# Nanobody variants against a helical surface of S-adenosyl-L-homocysteine hydrolase

The nanobody covered a helical surface where nonpolar side chains lay among asparagines and charged residues. This surface belonged to S-adenosyl-L-homocysteine hydrolase from Sphingorhabdus, and the sequence used may be one domain of that protein. All structures and outcomes here reflect computed predictions of the interface, not laboratory measurements.

Target sequence: MKKSTGGFAALAIAFSLVATPAQACWTNVEQDAARIANMNQMLMVSALRCRFGQHNFLDNYNRFIRNNNDVLSSQHHIIEGHYAKTAGHKAAFAELDKFMIGLSNYYGGGHGNPDCSKLEKLSHHLSKGRHDVESLAVLADEQVGVPRQAAQACSVNIAARR

Starting nanobody: EVQLLESGGGEVQPGGSLRLSCAASGFTISDYYMSWYRQAPGKQREWVSTIFRSDSTIYAESVKGRFTISRDNAKNTLYLQMSSLRAEDTAVYYCAKSKNGFPFNPSGELLYWGQGTLVTVKP

The predicted pose of the binder on its target:
């Protein structure tokens, strides 16, 4: 639905209420949190898959989460906060759970199926110390991108077309 | 103080059933991701099942359809109902509580652990 019709408040408001979840757009900070969560879920599911092969990276992944627990937890709370704005605080952790289960099912189904040797190298890098949010977000964007659940960005400037 | 006390283990014939319990104290069980892990003799600890704060559940492939994780929030107790038990299910079973917002991890890093309860399925 184009926002250009929303300039006339009565008509646009009525159609916006019928059509939305458009009010569930993701800020840049929230999309970075979703990227980081996406990469973490891919690594977690893949560690289970790869652990019995030539490129077992489970120890790398365990060091990564041990060293980066505070950063990863803060990103999960940002995603929970996104859902608190749209579903209220009581429902927000259920929405976060659905988000995380959806990512786990995506990678468990073989989608975006990364090579275990590539993930061994990636997890080796990640296992070295604590990474800041910006570094993790850039890497997550390169490796997995923003998940489809968080694809609708708030910062689209549609009005500039006129 | 966080405490997790597993019980309900014992010997069982193949095809039999057991229910494991994990009595929790020092925290409210419904506020956390709760999991079962097991460790067979000479093997690495392996993840079995997780119940999410929303009561959604996930299972390791080896136990799907045979094991059911649940909890009783009024009793602050986690359960694992095991059925169709096989010799390969013989292990010490551990209850685990998340320390943060992570639902689980493959080796149980960042979790609080119980002492475990032994399940033996006779050959």
């Amino acid at each position: 639905m184009k926002k250009s019709t929303g300039g006339f408040a009565a008509l646009a408001i009525a159609f916006s209420l019928v059509a939305t979840p458009a009010q569930a757009c993701w800020t840049n900070v929230e999309q970075d949190a979703a990227r980081i969560a996406n990469m973490n879920q891919m690594l977690m599911v893949s560690a289970l898959r790869c652990r019995f092969g030539q490129h077992n990276f489970l120890d790398n992944y365990n060091r990564f989460i041990r060293n980066n627990n505070d950063v990863l937890s803060s990103q999960h709370h940002i995603i929970e906060g996104h859902y608190a704005k749209t579903a209220g605080h009581k429902a927000a952790f259920a929405e976060l759970d659905k988000f995380m289960i959806g990512l786990s099912n995506y990678y468990g189904g073989g989608h975006g199926n990364p090579d275990c040797s590539k993930l061994e190298k990636l997890s080796h890098h990640l296992s070295k110390g604590r990474h800041d949010v910006e570094s993790l977000a850039v890497l997550a964007d390169e490796q997995v991108g923003v998940p489809r659940q968080a694809a609708q960005a708030c910062s689209v400037n549609i009005a500039a077309r006129r | 103080e966080v405490q997790l006390l597993e019980s309900g283990g014992g010997e069982v014939q193949p095809g039999g059933s057991l229910r494991l319990s994990c009595a929790a104290s020092g925290f409210t069980i419904s506020d956390y991701y709760m999991s079962w892990y097991r460790q067979a003799p000479g093997k690495q600890r392996e993840w079995v099942s997780t119940i999410f704060r929303s009561d959604s559940t996930i299972y390791a492939e080896s136990v799907k359809g045979r094991f059911t994780i649940s909890r009783d929030n009024a009793k602050n107790t986690l359960y694992l109902q095991m059925s169709s038990l096989r010799a390969e299910d013989t292990a010490v079973y551990y209850c685990a509580k998340s320390k943060n917002g992570f639902p689980f991890n493959p080796s149980g890093e960042l979790l609080y652990w119980g002492q475990g309860t032994l399940v033996t399925v006779k050959p």

Residues are numbered sequentially along each chain, not by an antibody scheme. In the starting model, the binder's CDR1 and CDR2 loops gathered around target D97, and binder R53 formed a salt bridge with target E80. CDR3 lay across target residues from M44 to H76. Each round made one change to the best design so far and was compared with it.

## 1. F104V

The CDR3 change F104V was predicted to weaken binding and was dropped. F104 had rested against target M44, whereas the valine variant could not be placed reliably on the target. Valine may have been too short to reach the methionine.

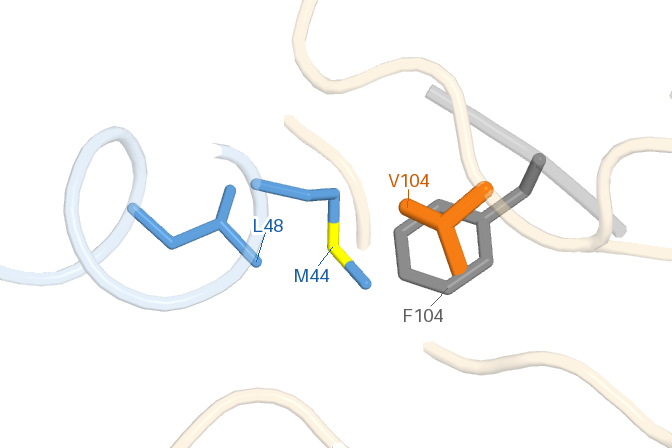
F104V near target M44 and L48, with the old side chain in gray, the new one in orange and target residues in blue. Throughout, dashed lines are the polar contacts of just the one model drawn; the text follows the consensus of the predictions, so the two can differ.

## 2. N100Y

With N100Y in CDR3, the nanobody was predicted to bind worse, so the starting design stood. N100 had made a hydrogen bond to target N69. The variant's binding position was uncertain, but a large ring plausibly fitted poorly where a small amide had met a polar partner.

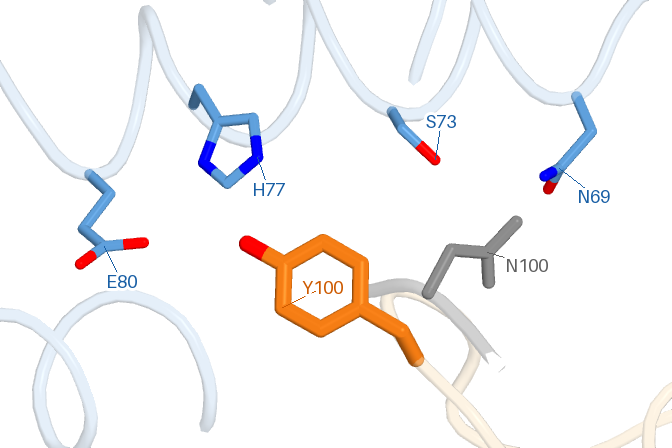
N100Y with target N69, S73, H77 and E80.

## 3. S54G

S54G, in CDR2, was predicted to strengthen binding and was carried forward. The serine had touched target A94 and hydrogen-bonded to target D97 through both side chain and backbone. Glycine kept only the backbone bond, but binder S56 gained backbone and side-chain bonds to D97. Binder Y33 also gained a hydrogen bond to target H76, while binder P106 lost contact with target L58. Glycine's flexibility may have let the loop settle more closely around the aspartate.

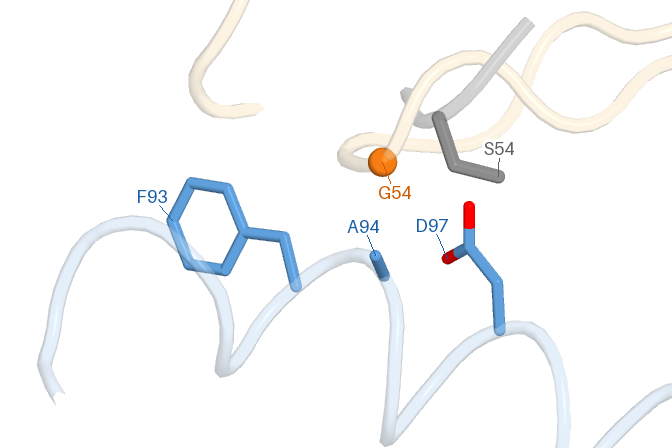
S54G beside target F93, A94 and D97.

## 4. E109Q

The CDR3 change E109Q left predicted binding about the same and was not adopted. E109 had lain against target N62 and I65 and formed a salt bridge with target R66. Glutamine still touched N62 and made a hydrogen bond to R66, suggesting that a polar group with the same reach could stand in for the charge.

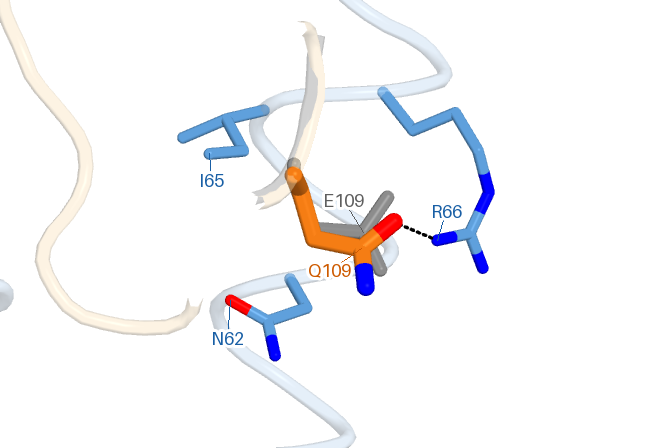
E109Q with target N62, I65 and R66.

## 5. F52H

The variant carrying F52H in CDR2 was predicted to bind far worse and was discarded. F52 had covered target D97 and I101, and with histidine no dependable arrangement of the complex emerged. The smaller, more polar ring was probably a poor partner for the isoleucine.

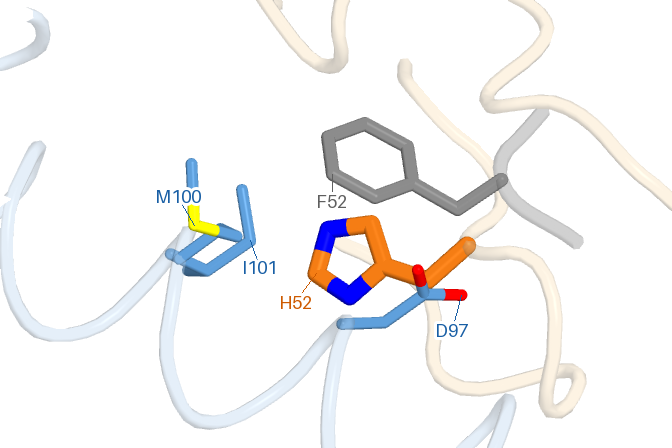
F52H near target D97, M100 and I101.

## 6. S56R

S56R, also in CDR2, was predicted to weaken binding greatly and was not kept. S56 had sat against target D97, hydrogen-bonding through its backbone and hydroxyl. The arginine variant had no clear placement. Although arginine can pair with aspartate, its length may have been incompatible with such a close approach.

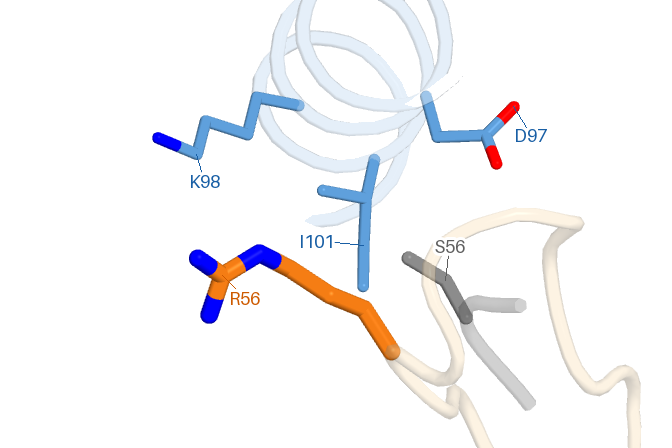
S56R with target D97, K98 and I101.

## 7. P103F

After the CDR3 change P103F, the nanobody was predicted to bind far better and became the best design so far. Proline had only grazed target N40, whereas phenylalanine lay against target I65, L72 and H76. The neighboring binder F102 exchanged target L72 for H77, and binder Y33 lost its bond to H76. The gain probably came from engaging a helix face that proline had left underused.

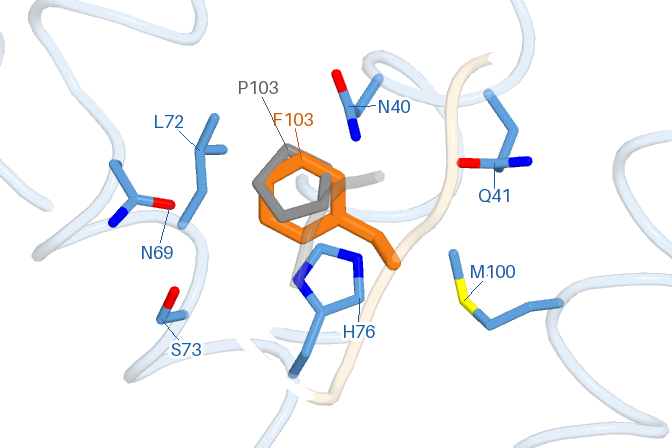
P103F among target residues including N40, N69, L72 and H76.

## 8. E109W

Predicted binding was far weaker with E109W in CDR3, and glutamate was retained. Tryptophan still touched target N62 and I65 but gave up the salt bridge to R66. Binder S107 also lost its hydrogen bond to target N62, and binder L110 lost contact with target N69. The bulky ring appeared both to remove a polar link and to disturb its neighbors.

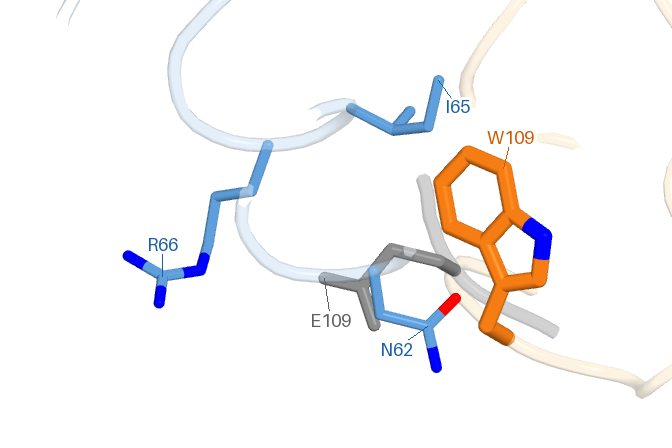
E109W beside target N62, I65 and R66.

## 9. N100F

N100F in CDR3 was predicted to weaken binding and was set aside. The ring contacted target I65 and N69 but could not make asparagine's hydrogen bond to N69. Despite some gains elsewhere, binder F103 lost target L72 and H76, and binder F102 lost target H77. Together with N100Y, this suggested that a small polar residue suited the position better than an aromatic one.

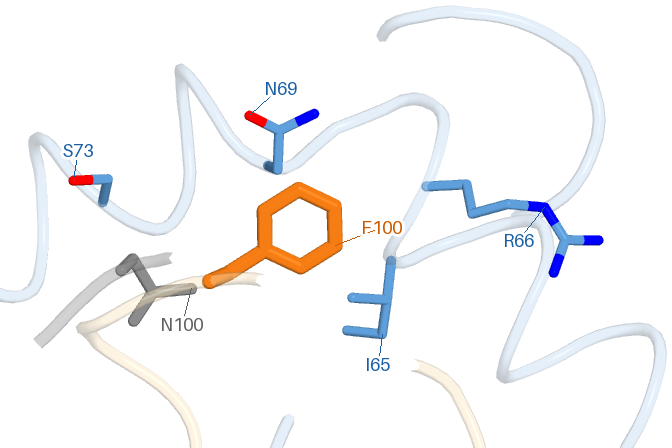
N100F with target I65, R66, N69 and S73.

## 10. F103H

The CDR3 variant F103H was predicted to bind far worse, so phenylalanine stayed. Close contact with target I65, L72 and H76 gave way to glancing contact with those residues and with N40 and N69. A new backbone hydrogen bond from binder F102 to target H76 apparently could not compensate for a side chain that neither fitted snugly nor found a polar partner.

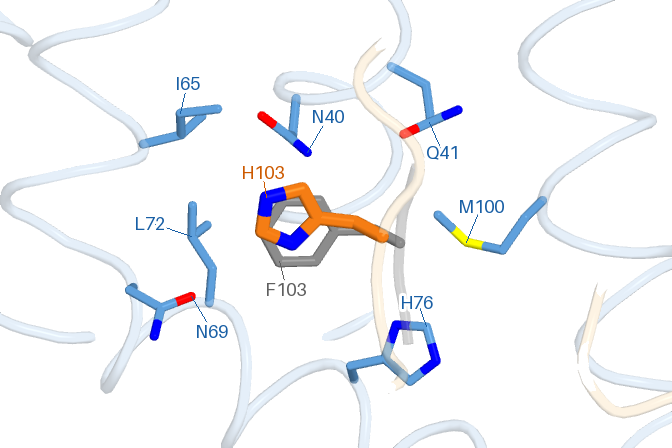
F103H among target residues including I65, N69, L72 and H76.

## 11. N105F

N105F, in CDR3, was predicted to weaken binding sharply and was rejected. N105 had leaned on target I65, but phenylalanine met target M44 and L48 instead, and the nanobody shifted on the surface. Binder F103 left target I65 and L72 for M44. The new nonpolar contacts seemed to come at the expense of the loop's overall fit.

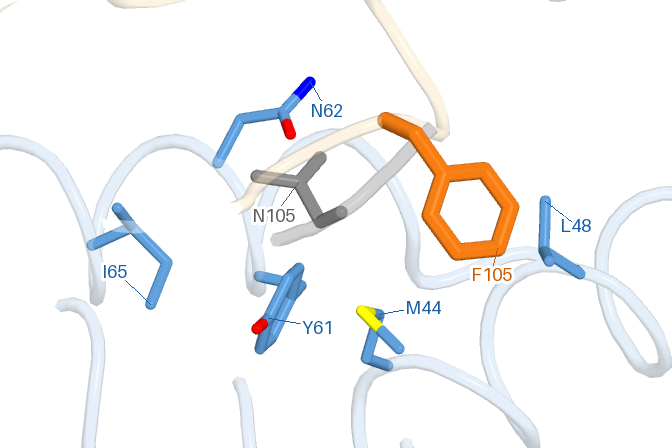
N105F with target M44, L48, Y61, N62 and I65.

## 12. F52L

With F52L in CDR2, the design was predicted to bind worse and was not carried forward. Leucine touched target D97 and I101, as phenylalanine had. Elsewhere, binder D55 gained a backbone bond to D97 and binder L110 lost target N69. These contacts did not clearly explain the result, though a broad nonpolar ring may cover this spot better than leucine or histidine.

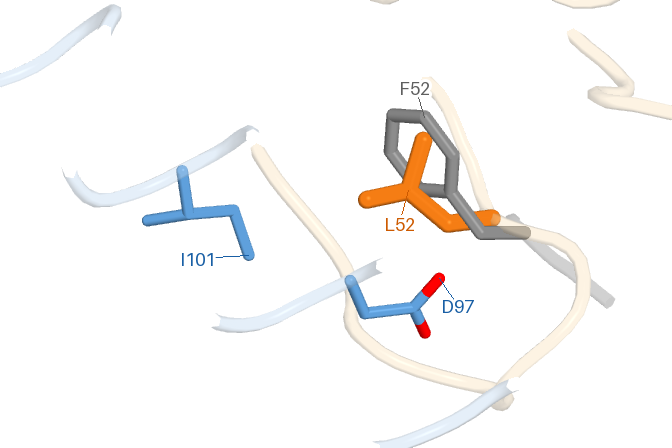
F52L beside target D97 and I101.

## 13. L110Y

The CDR3 change L110Y was predicted to weaken binding, and leucine was kept. L110 had contacted target I65 and N69. Tyrosine lay against target R66 and N69 and hydrogen-bonded to the latter, while binder E109 lost its close packing with I65 and R66. The added bond may not have repaid the loss of cover over I65.

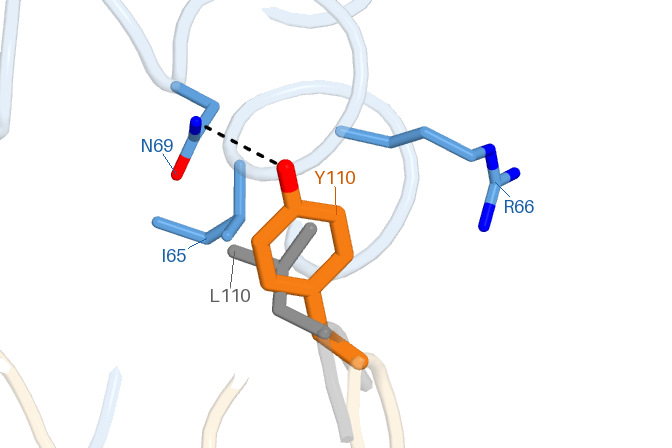
L110Y with target I65, R66 and N69.

## 14. S107F

S107F in CDR3 was predicted to strengthen binding and joined S54G and P103F in the best design so far. Serine had touched target L58 and hydrogen-bonded to target N62. Phenylalanine gave up that bond and spread across target A47, L48, L58 and Y61. Binder D55 gained a backbone bond to target D97, and binder F103 and L110 reached target S73 and R66, respectively. Burying this largely nonpolar patch probably outweighed the lost bond.

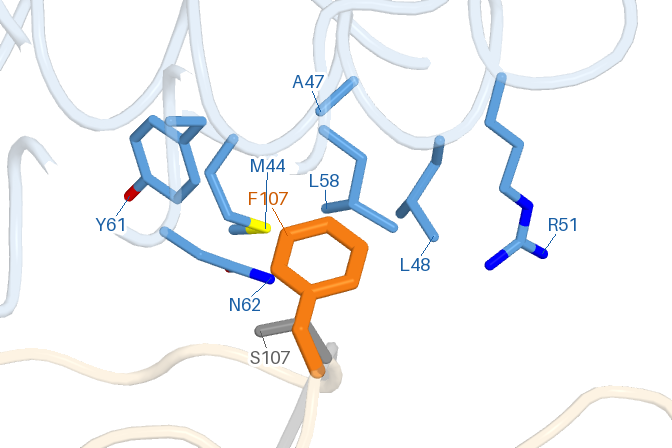
S107F among target residues including A47, L48, L58, Y61 and N62.

## 15. F103T

The CDR3 variant F103T was predicted to bind about equally well, and phenylalanine remained in place. Threonine kept contact with target I65, lost L72 and H76, and hydrogen-bonded to target N69 and S73. Binder N100 also bonded to S73, while binder F102 gained a backbone bond to H76 and contact with target L96. This helix face therefore seemed to accept well-placed hydrogen bonds in exchange for aromatic packing.

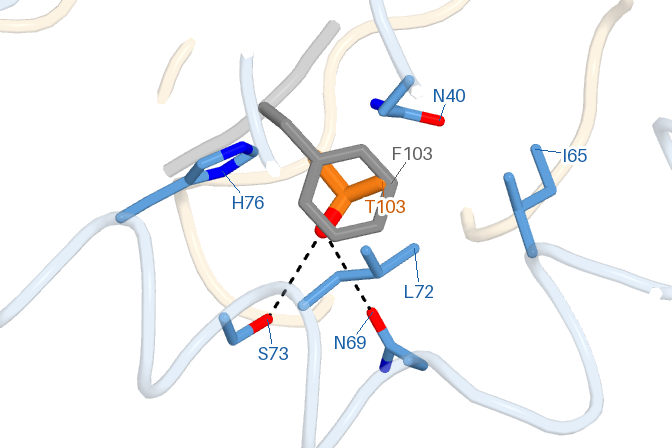
F103T with target N40, I65, N69, L72, S73 and H76.

## 16. E109D

E109D in CDR3 was predicted to weaken binding greatly and was dropped. Aspartate preserved the salt bridge to target R66 but lost glutamate's packing along N62, I65 and R66. Binder L110 also parted from target R66 and N69. Set beside glutamine and tryptophan, this implied that the length and shape of the polar side chain mattered more than its charge.

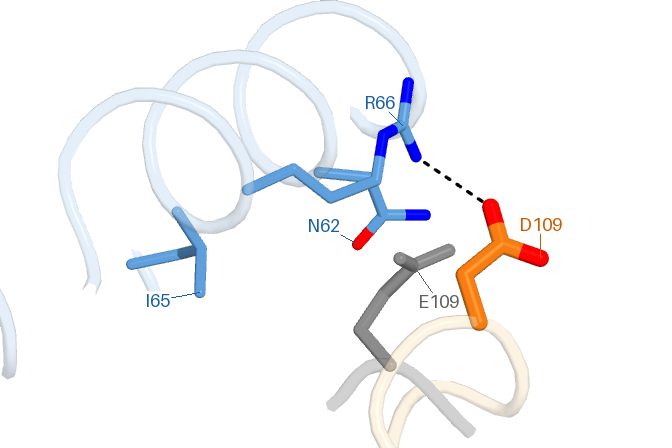
E109D near target N62, I65 and R66.

## 17. S56G

With S56G in CDR2, the nanobody was predicted to bind worse, so serine stayed. Glycine kept the backbone hydrogen bond to target D97 but lost the hydroxyl bond and the side-chain contact. Unlike the serine at binder position 54, this one appeared to contribute more than glycine's flexibility could replace.

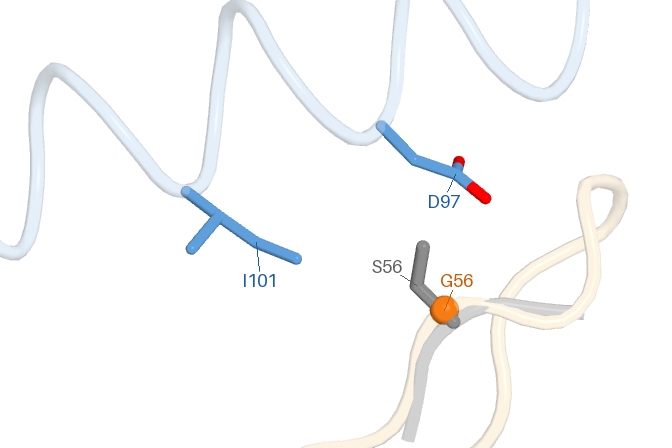
S56G beside target D97 and I101.

## The best design overall

The top-ranked variant came from round 14 and carried S54G, P103F and S107F. It was predicted to bind far better than the starting nanobody, and its interface was modelled with confidence.

Final nanobody: EVQLLESGGGEVQPGGSLRLSCAASGFTISDYYMSWYRQAPGKQREWVSTIFRGDSTIYAESVKGRFTISRDNAKNTLYLQMSSLRAEDTAVYYCAKSKNGFFFNPFGELLYWGQGTLVTVKP

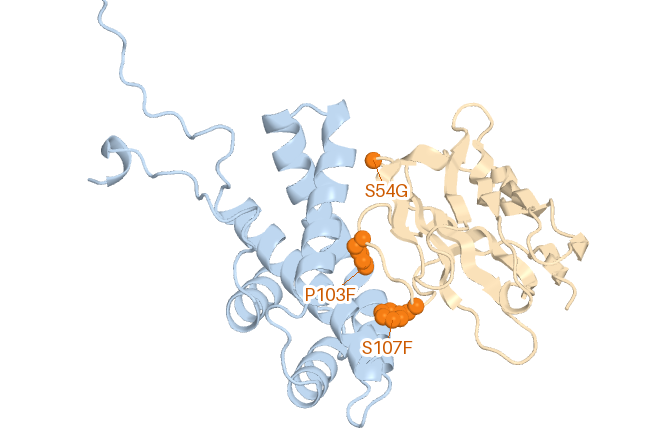
The whole final complex, with the target in pale blue, the binder in pale orange and the side chains that differ from the start as orange spheres.

## What this target wants from a binder

In CDR2, the predictions favored a compact loop around target D97. Glycine at binder position 54 and serine at 56 suited it, with the backbone of residues 54 to 56 and the serine hydroxyl supplying hydrogen bonds. Phenylalanine was preferred at binder position 52, over target I101. Binder R53 kept its salt bridge to target E80 but was never varied.

In CDR3, they favored phenylalanine at 107 on the patch formed by target A47, L48, L58 and Y61. Binder position 103 needed to engage the helix around target I65 and S73, through either phenylalanine's packing or threonine's hydrogen bonds. Small amides suited binder positions 100 and 105, leucine suited 110, and 109 called for a polar side chain of glutamate's length reaching target R66.

The predictions argued against aromatic bulk at binder positions 100, 105, 109 and 110, histidine at 52 or 103, arginine at 56, and smaller side chains at 52, 56, 104 and 109. Added size was favored where it covered available nonpolar surface while leaving the rest of the loop well seated.